# Antibody variants against a gamma-glutamylcyclotransferase AIG2-like protein

The target is a gamma-glutamylcyclotransferase AIG2-like domain-containing protein from Actinomycetota, or possibly one domain of it.

Target (residues written without a prefix): MEKPPVFVYGTLKQGEKLFHHISHTVKEILPAYIEGTLYDTPFGYPLLVCGNAEDSPRITGTLLIPLDDLYDEMVRIIDVIEGEAGFSKELKEVTLESGSRLGAIVHCYHEPPPYAQPFYGTEWP

Starting antibody Fv (heavy chain H:, light chain L:, each numbered sequentially): VH: QVQLKQSGPGLVQPSQSLSITCTVSGFSLTKYVFHWVRQSPGKGLEWLGVIDEEGNTLYNTPFTSRLSINKDNSKSQVFFKMNSLQSNDTAIYYCARGRVYRGELSIYWGQGTLVTVSA VL: DILLTQSPVILSVSPGERVSFSCRASQSARGQLHWYQQRTNGSPRLLIKYANTLDSGIPSRFSGSGSGTDFTLSINSVESEDIADYYCQQVFDYPRTFGAGTKLELK

Every structure and outcome here is a computer prediction, not a laboratory measurement.

## 1. L:Q32R

Problem: L:Q32, in CDR-L1, rests against the target's F43 and hydrogen-bonds to its backbone. Is the L:Q32R variant predicted to bind more strongly than the running best, for now the starting design?

Solution: No, it is predicted to be weaker, and the swap is dropped. Arginine touches F43 and Y45 but loses the hydrogen bond, while H:R99 loses its bond to the G83 backbone. Glutamine's shorter reach and amide tip probably suit this loop better.

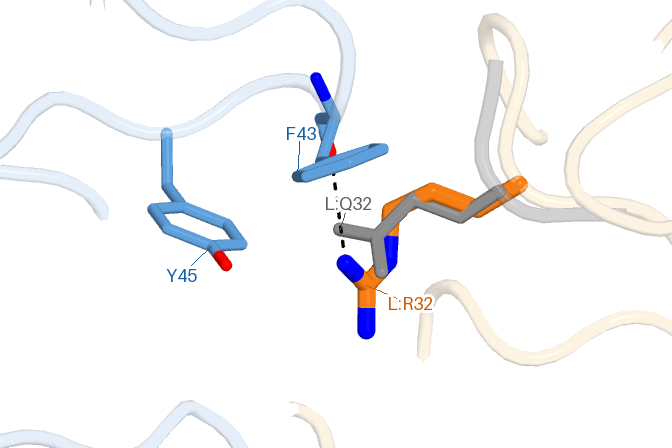
L:Q32R beside F43 and Y45, with the old side chain gray, the new one orange and target residues blue. These views use one predicted model apiece and draw its polar contacts as dashes; the description keeps to bonds found in a majority of the models.

## 2. H:N56D and L:G31A

Problem: H:N56, in CDR-H2, lies against R76 on a target helix, and L:G31 grazes P42. Is the variant with H:N56D and L:G31A a predicted gain, loss or neutral change for binding?

Solution: A predicted loss, so neither swap stays. Aspartate still meets R76 but puts a negative charge near D79, while alanine only grazes P42. Repulsion is a plausible cause, though the pairing prevents blaming either swap alone.

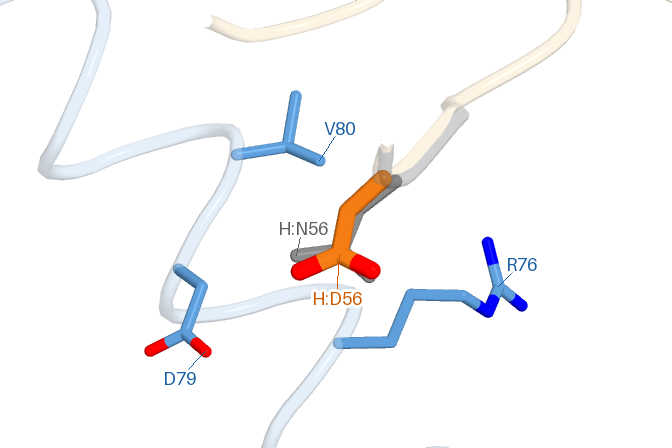
H:N56D with the target's R76, D79 and V80.

## 3. L:Y94D

Problem: L:Y94, in CDR-L3, sits against I81 and hydrogen-bonds to E84. Going by the prediction, can I order L:Y94D without worrying about losing binding?

Solution: No, predicted binding drops sharply, and tyrosine stays. The antibody cannot be placed reliably, so new contacts are unknown. Aspartate presumably leaves I81 uncovered and offers the acidic E84 another acid in place of a hydrogen-bond donor.

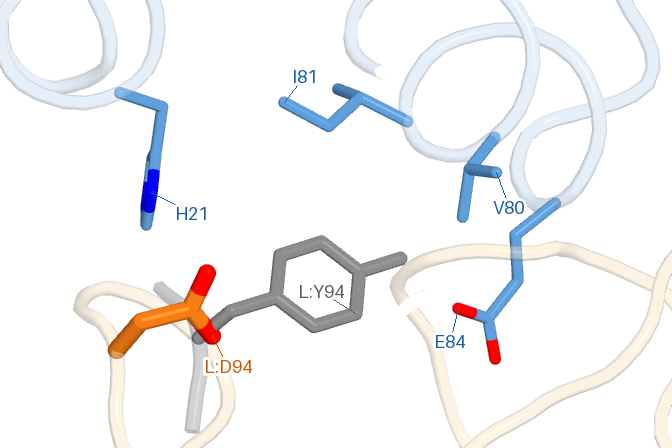
L:Y94D overlaid on the earlier design's pose, with the target's H21, V80, I81 and E84.

## 4. L:Y94S

Problem: L:Y94S puts a small alcohol in place of the same tyrosine, which contacts I81 and E84. Is this variant expected to bind more strongly than the running best?

Solution: No, it is predicted to be far weaker and is set aside. Again the placement is uncertain. Serine is uncharged, so repulsion cannot explain both results. The ring probably matters, covering I81 and holding the hydroxyl within reach of E84.

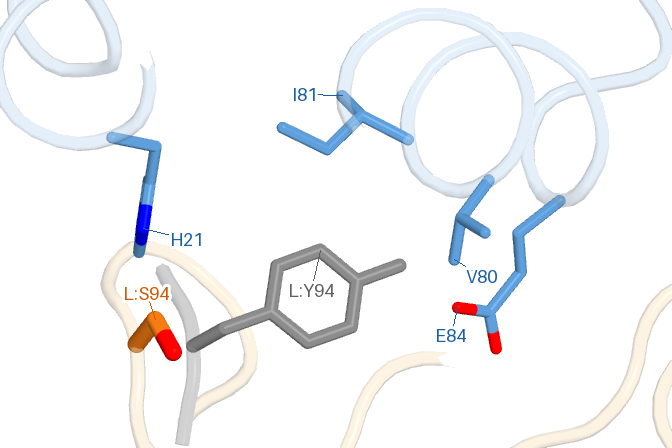
L:Y94S overlaid on the earlier design's pose, with the target's H21, V80, I81 and E84.

## 5. L:G31I and L:Y94S

Problem: L:G31I adds a branched side chain where glycine skims P42, and L:Y94S replaces the tyrosine at I81 and E84. Label the variant's predicted effect on binding as gain, loss or neutral.

Solution: A large predicted loss, with no trustworthy binding geometry, and both swaps are discarded. L:Y94S fares similarly alone, so isoleucine offers no apparent rescue and its own effect remains unknown.

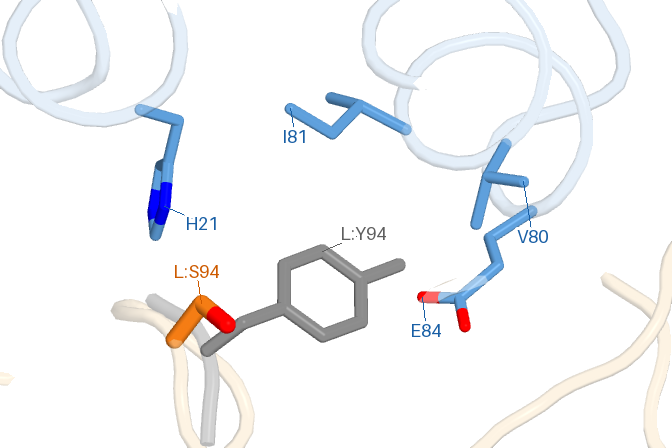
L:Y94S with the target's H21, V80, I81 and E84.

## 6. H:N56E

Problem: H:N56E replaces the neutral amide lying against R76 with a longer, acidic side chain. Can I order it and expect binding to hold?

Solution: No, binding is predicted to drop, so asparagine remains. Glutamate touches R76 without forming a salt bridge, and the contacts show no clear cause. Since the aspartate variant also loses ground, this site near D79 may disfavor acids despite the neighboring arginine.

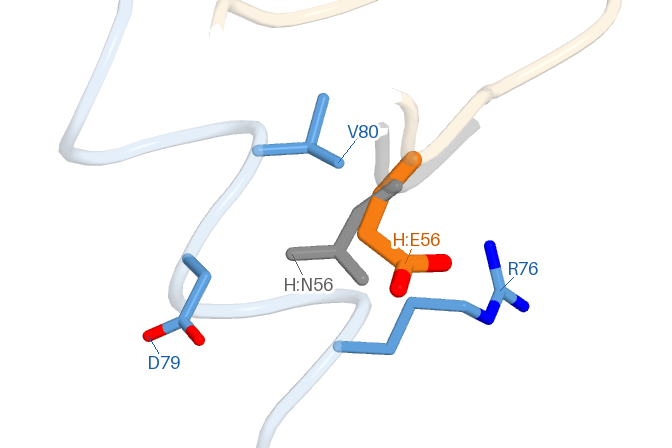
H:N56E with the target's R76, D79 and V80.

## 7. H:T57S

Problem: H:T57, in CDR-H2, hydrogen-bonds to R76 through its backbone. Is the H:T57S variant a stronger predicted binder than the running best?

Solution: No, the two are predicted to be about equivalent, and the running best stands. Serine makes the same backbone bond, which probably explains why threonine's methyl group is dispensable.

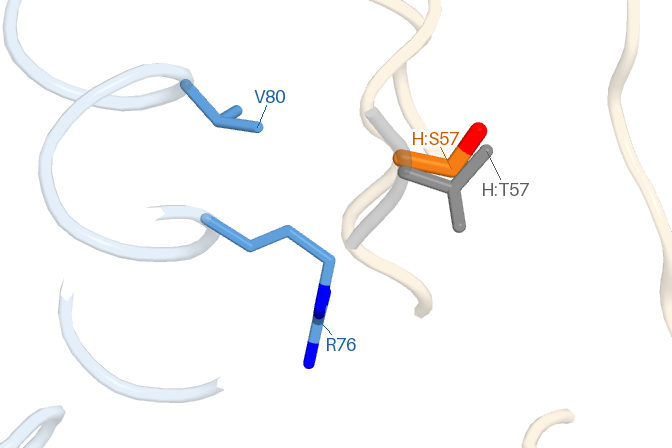
H:T57S with the target's R76 and V80.

## 8. H:R99N and L:D93Q

Problem: H:R99, in CDR-H3, touches E84 and hydrogen-bonds to the G83 backbone. L:D93, in CDR-L3, contacts L18, forms a salt bridge with K17 and hydrogen-bonds to the target histidines H20 and H21. Is the variant with H:R99N and L:D93Q a predicted gain, loss or neutral change?

Solution: A large loss of predicted binding, and neither swap is kept. No dependable complex emerges. Each swap removes a charge that complements the nearby target surface, so either or both could be responsible.

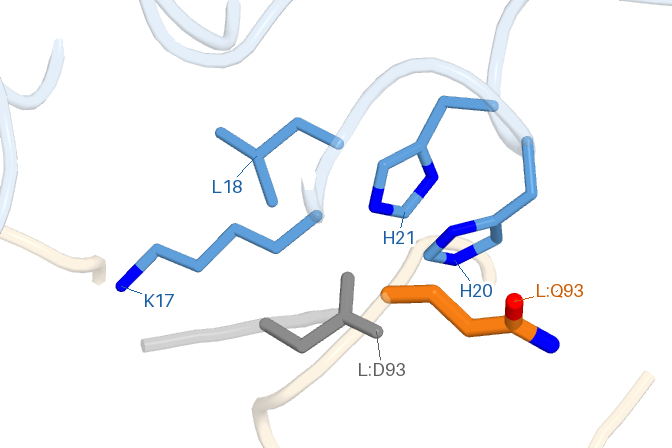
L:D93Q with the target's K17, L18, H20 and H21.

## 9. H:E53Q and H:T57V

Problem: In CDR-H2, H:E53 only brushes G83, and H:T57 makes its backbone bond to R76. Can I order H:E53Q with H:T57V and expect no loss of binding?

Solution: Yes, predicted binding improves, and this variant becomes the running best. Glutamine settles against G83 and hydrogen-bonds to its backbone, while valine keeps the bond to R76. An amide can donate a hydrogen bond where a carboxylate cannot, and it removes a negative charge near an acidic helix. That is a plausible explanation, but this variant does not separate the swaps.

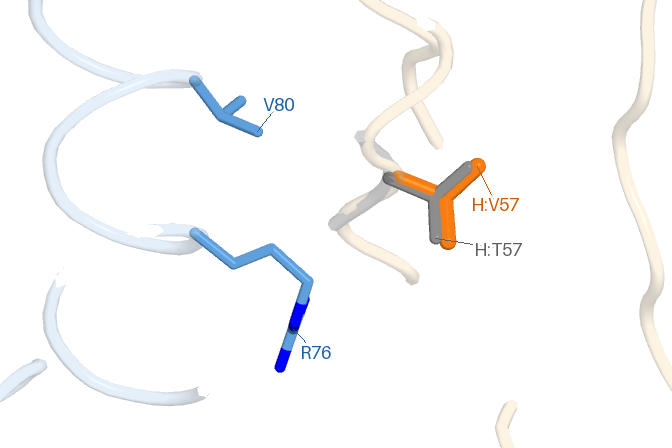
H:T57V with the target's R76 and V80.

## 10. L:D93L

Problem: In the running best, L:D93 touches K17 and L18 and hydrogen-bonds to H20 and H21. Is the L:D93L variant predicted to be a stronger binder?

Solution: No, it is predicted to be much weaker, so aspartate stays. The antibody's position becomes uncertain. Leucine has a similar branched shape but cannot hydrogen-bond to the histidines, which suggests that this site needs polar chemistry.

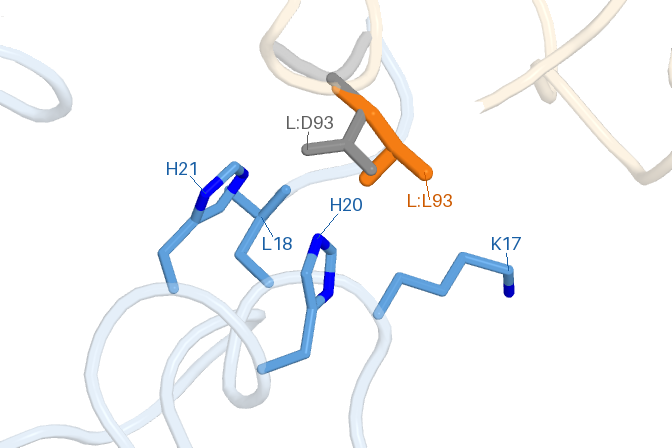
L:D93L with the target's K17, L18, H20 and H21.

## 11. H:G98L

Problem: H:G98, in CDR-H3, has no consistent contact with the target. Label the H:G98L variant as a gain, loss or neutral change in predicted binding.

Solution: A predicted gain, and the swap joins the running best. Leucine lies against E84, H:V100 picks up G86, and H:V33 loses its close contact with E84. Leucine probably fills spare room beside the glutamate's carbon chain while leaving its polar partners in place. It may also stiffen the loop.

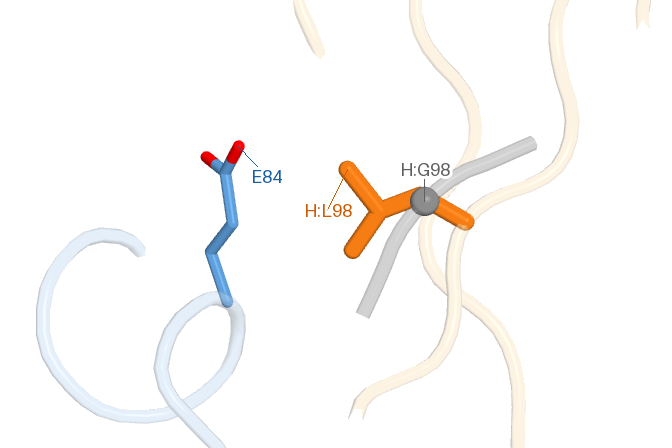
H:G98L with the target's E84.

## 12. H:V57T

Problem: H:V57T restores the original threonine where valine now bonds to R76 through its backbone. Can I order it without fear of a predicted drop in binding?

Solution: Yes, predicted binding holds about steady, and the running best keeps valine. The backbone bond persists, as it does with serine, so the choice among these small side chains seems unimportant. This points to H:E53Q as the likely source of the gain in variant 9.

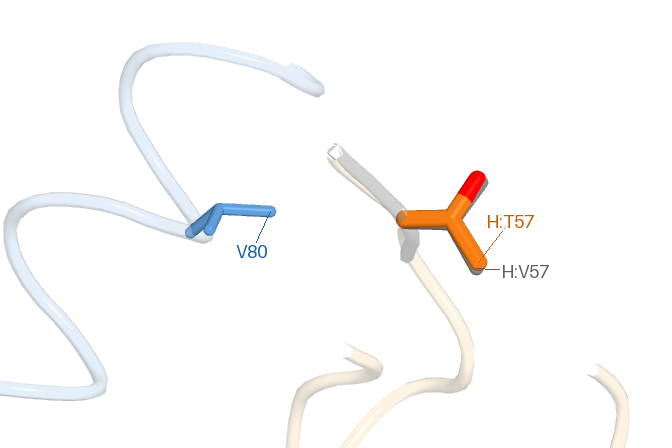
H:V57T with the target's V80.

## 13. L:R30Y

Problem: L:R30, in CDR-L1, rests against G44 in the running best. Is the L:R30Y variant expected to be a stronger binder?

Solution: Yes, it is predicted to be stronger and becomes the running best. Tyrosine covers F43 as well as G44, and L:G31 gains a backbone-to-backbone hydrogen bond with P42. Meanwhile, K17 loses its hydrogen bond to L:Q27 and its contact and salt bridge with L:D93. A flat ring against phenylalanine and glycine, together with the closer backbone fit, apparently outweighs those losses.

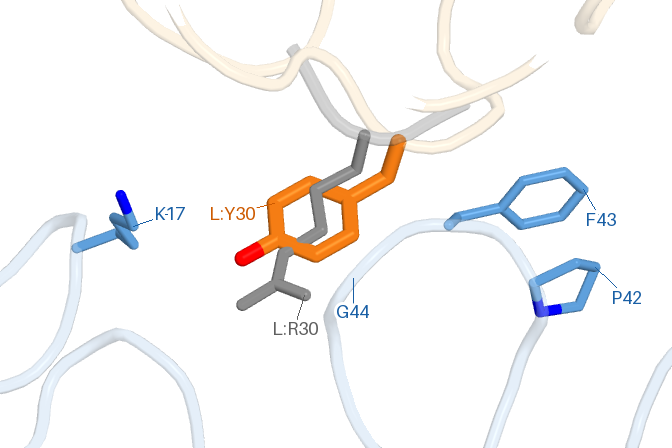
L:R30Y with the target's K17, P42, F43 and G44.

## 14. L:D93Y

Problem: L:D93 now touches L18 and hydrogen-bonds to H20 and H21. Is the L:D93Y variant a gain, loss or neutral change in predicted binding?

Solution: A predicted loss, and the swap is dropped. Tyrosine keeps the L18 contact and L:F92 picks up T11, but the histidine bonds disappear. With the K17 salt bridge already absent, those bonds look like aspartate's main contribution, which also fits the leucine result.

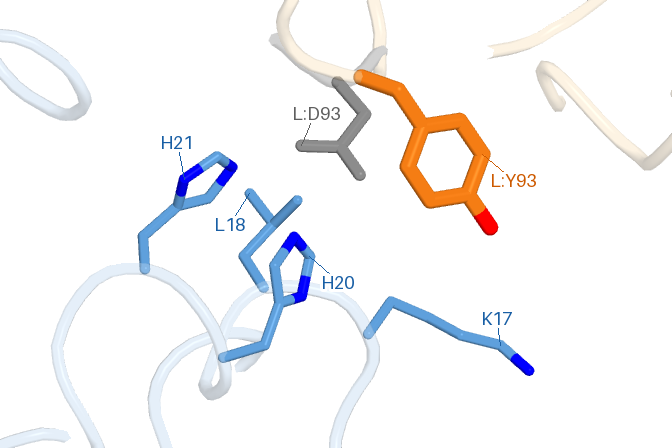
L:D93Y with the target's K17, L18, H20 and H21.

## 15. H:V33L and H:G103N

Problem: H:V33, in CDR-H1, now only grazes E84, and H:G103, in CDR-H3, skims Y109, P113 and Y115. Can I order H:V33L with H:G103N and expect to retain binding?

Solution: Yes, predicted binding is about unchanged, and the running best stays as it is. Leucine reaches E84, and asparagine lies against P113, P114 and Y115. However, H:Q53 loses its bond to G83, and H:V100 loses contact with A85 and G86. The gains and losses may cancel, and the effect of each swap alone is unknown.

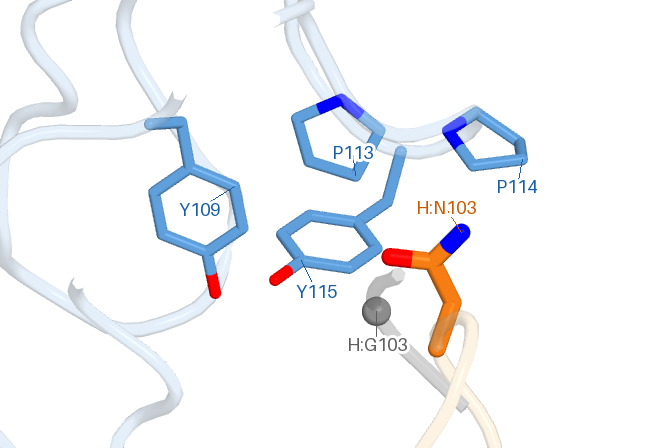
H:G103N with the target's Y109, P113, P114 and Y115.

## What this target wants from a binder

The best design overall is variant 13, carrying H:E53Q, H:T57V, H:G98L and L:R30Y. It is predicted to bind far better than the starting design, with a confidently modelled interface.

Final sequence: VH: QVQLKQSGPGLVQPSQSLSITCTVSGFSLTKYVFHWVRQSPGKGLEWLGVIDQEGNVLYNTPFTSRLSINKDNSKSQVFFKMNSLQSNDTAIYYCARLRVYRGELSIYWGQGTLVTVSA VL: DILLTQSPVILSVSPGERVSFSCRASQSAYGQLHWYQQRTNGSPRLLIKYANTLDSGIPSRFSGSGSGTDFTLSINSVESEDIADYYCQQVFDYPRTFGAGTKLELK

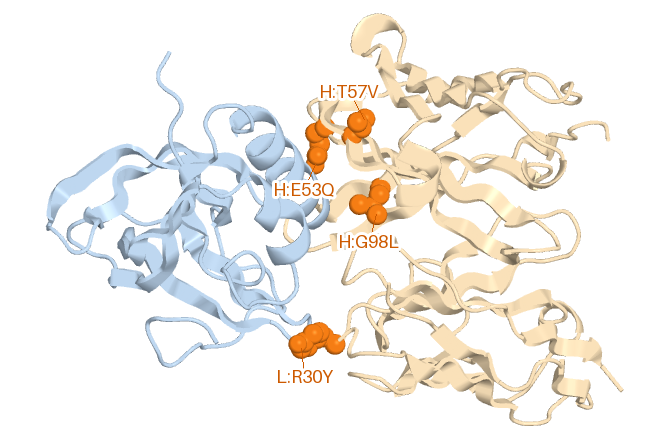
The whole final complex, with the target pale blue, the binder pale orange and side chains that differ from the start as orange spheres.

The predictions favor a binder that surrounds E84. L:R96 supplies a salt bridge, H:H35 and L:Y94 supply hydrogen bonds, and a hydrophobic side chain at H:98 fills the space alongside. Of these, only the last two positions are varied here, and L:94 appears to need tyrosine's ring against I81. Along the same helix, the predictions favor a neutral amide at H:53 for the G83 backbone and asparagine at H:56. Serine, threonine and valine all serve at H:57, which bonds through its backbone.

Around F43 and G44, they favor an aromatic ring at L:30 and glutamine at L:32, with glycine retained at L:31 beside P42. At H20 and H21, they favor aspartate at L:93.

The predictions argue against small replacements for L:Y94, leucine or tyrosine at L:93, arginine at L:32 and acids at H:56. They also suggest that extra contacts bring little when existing ones are lost in exchange.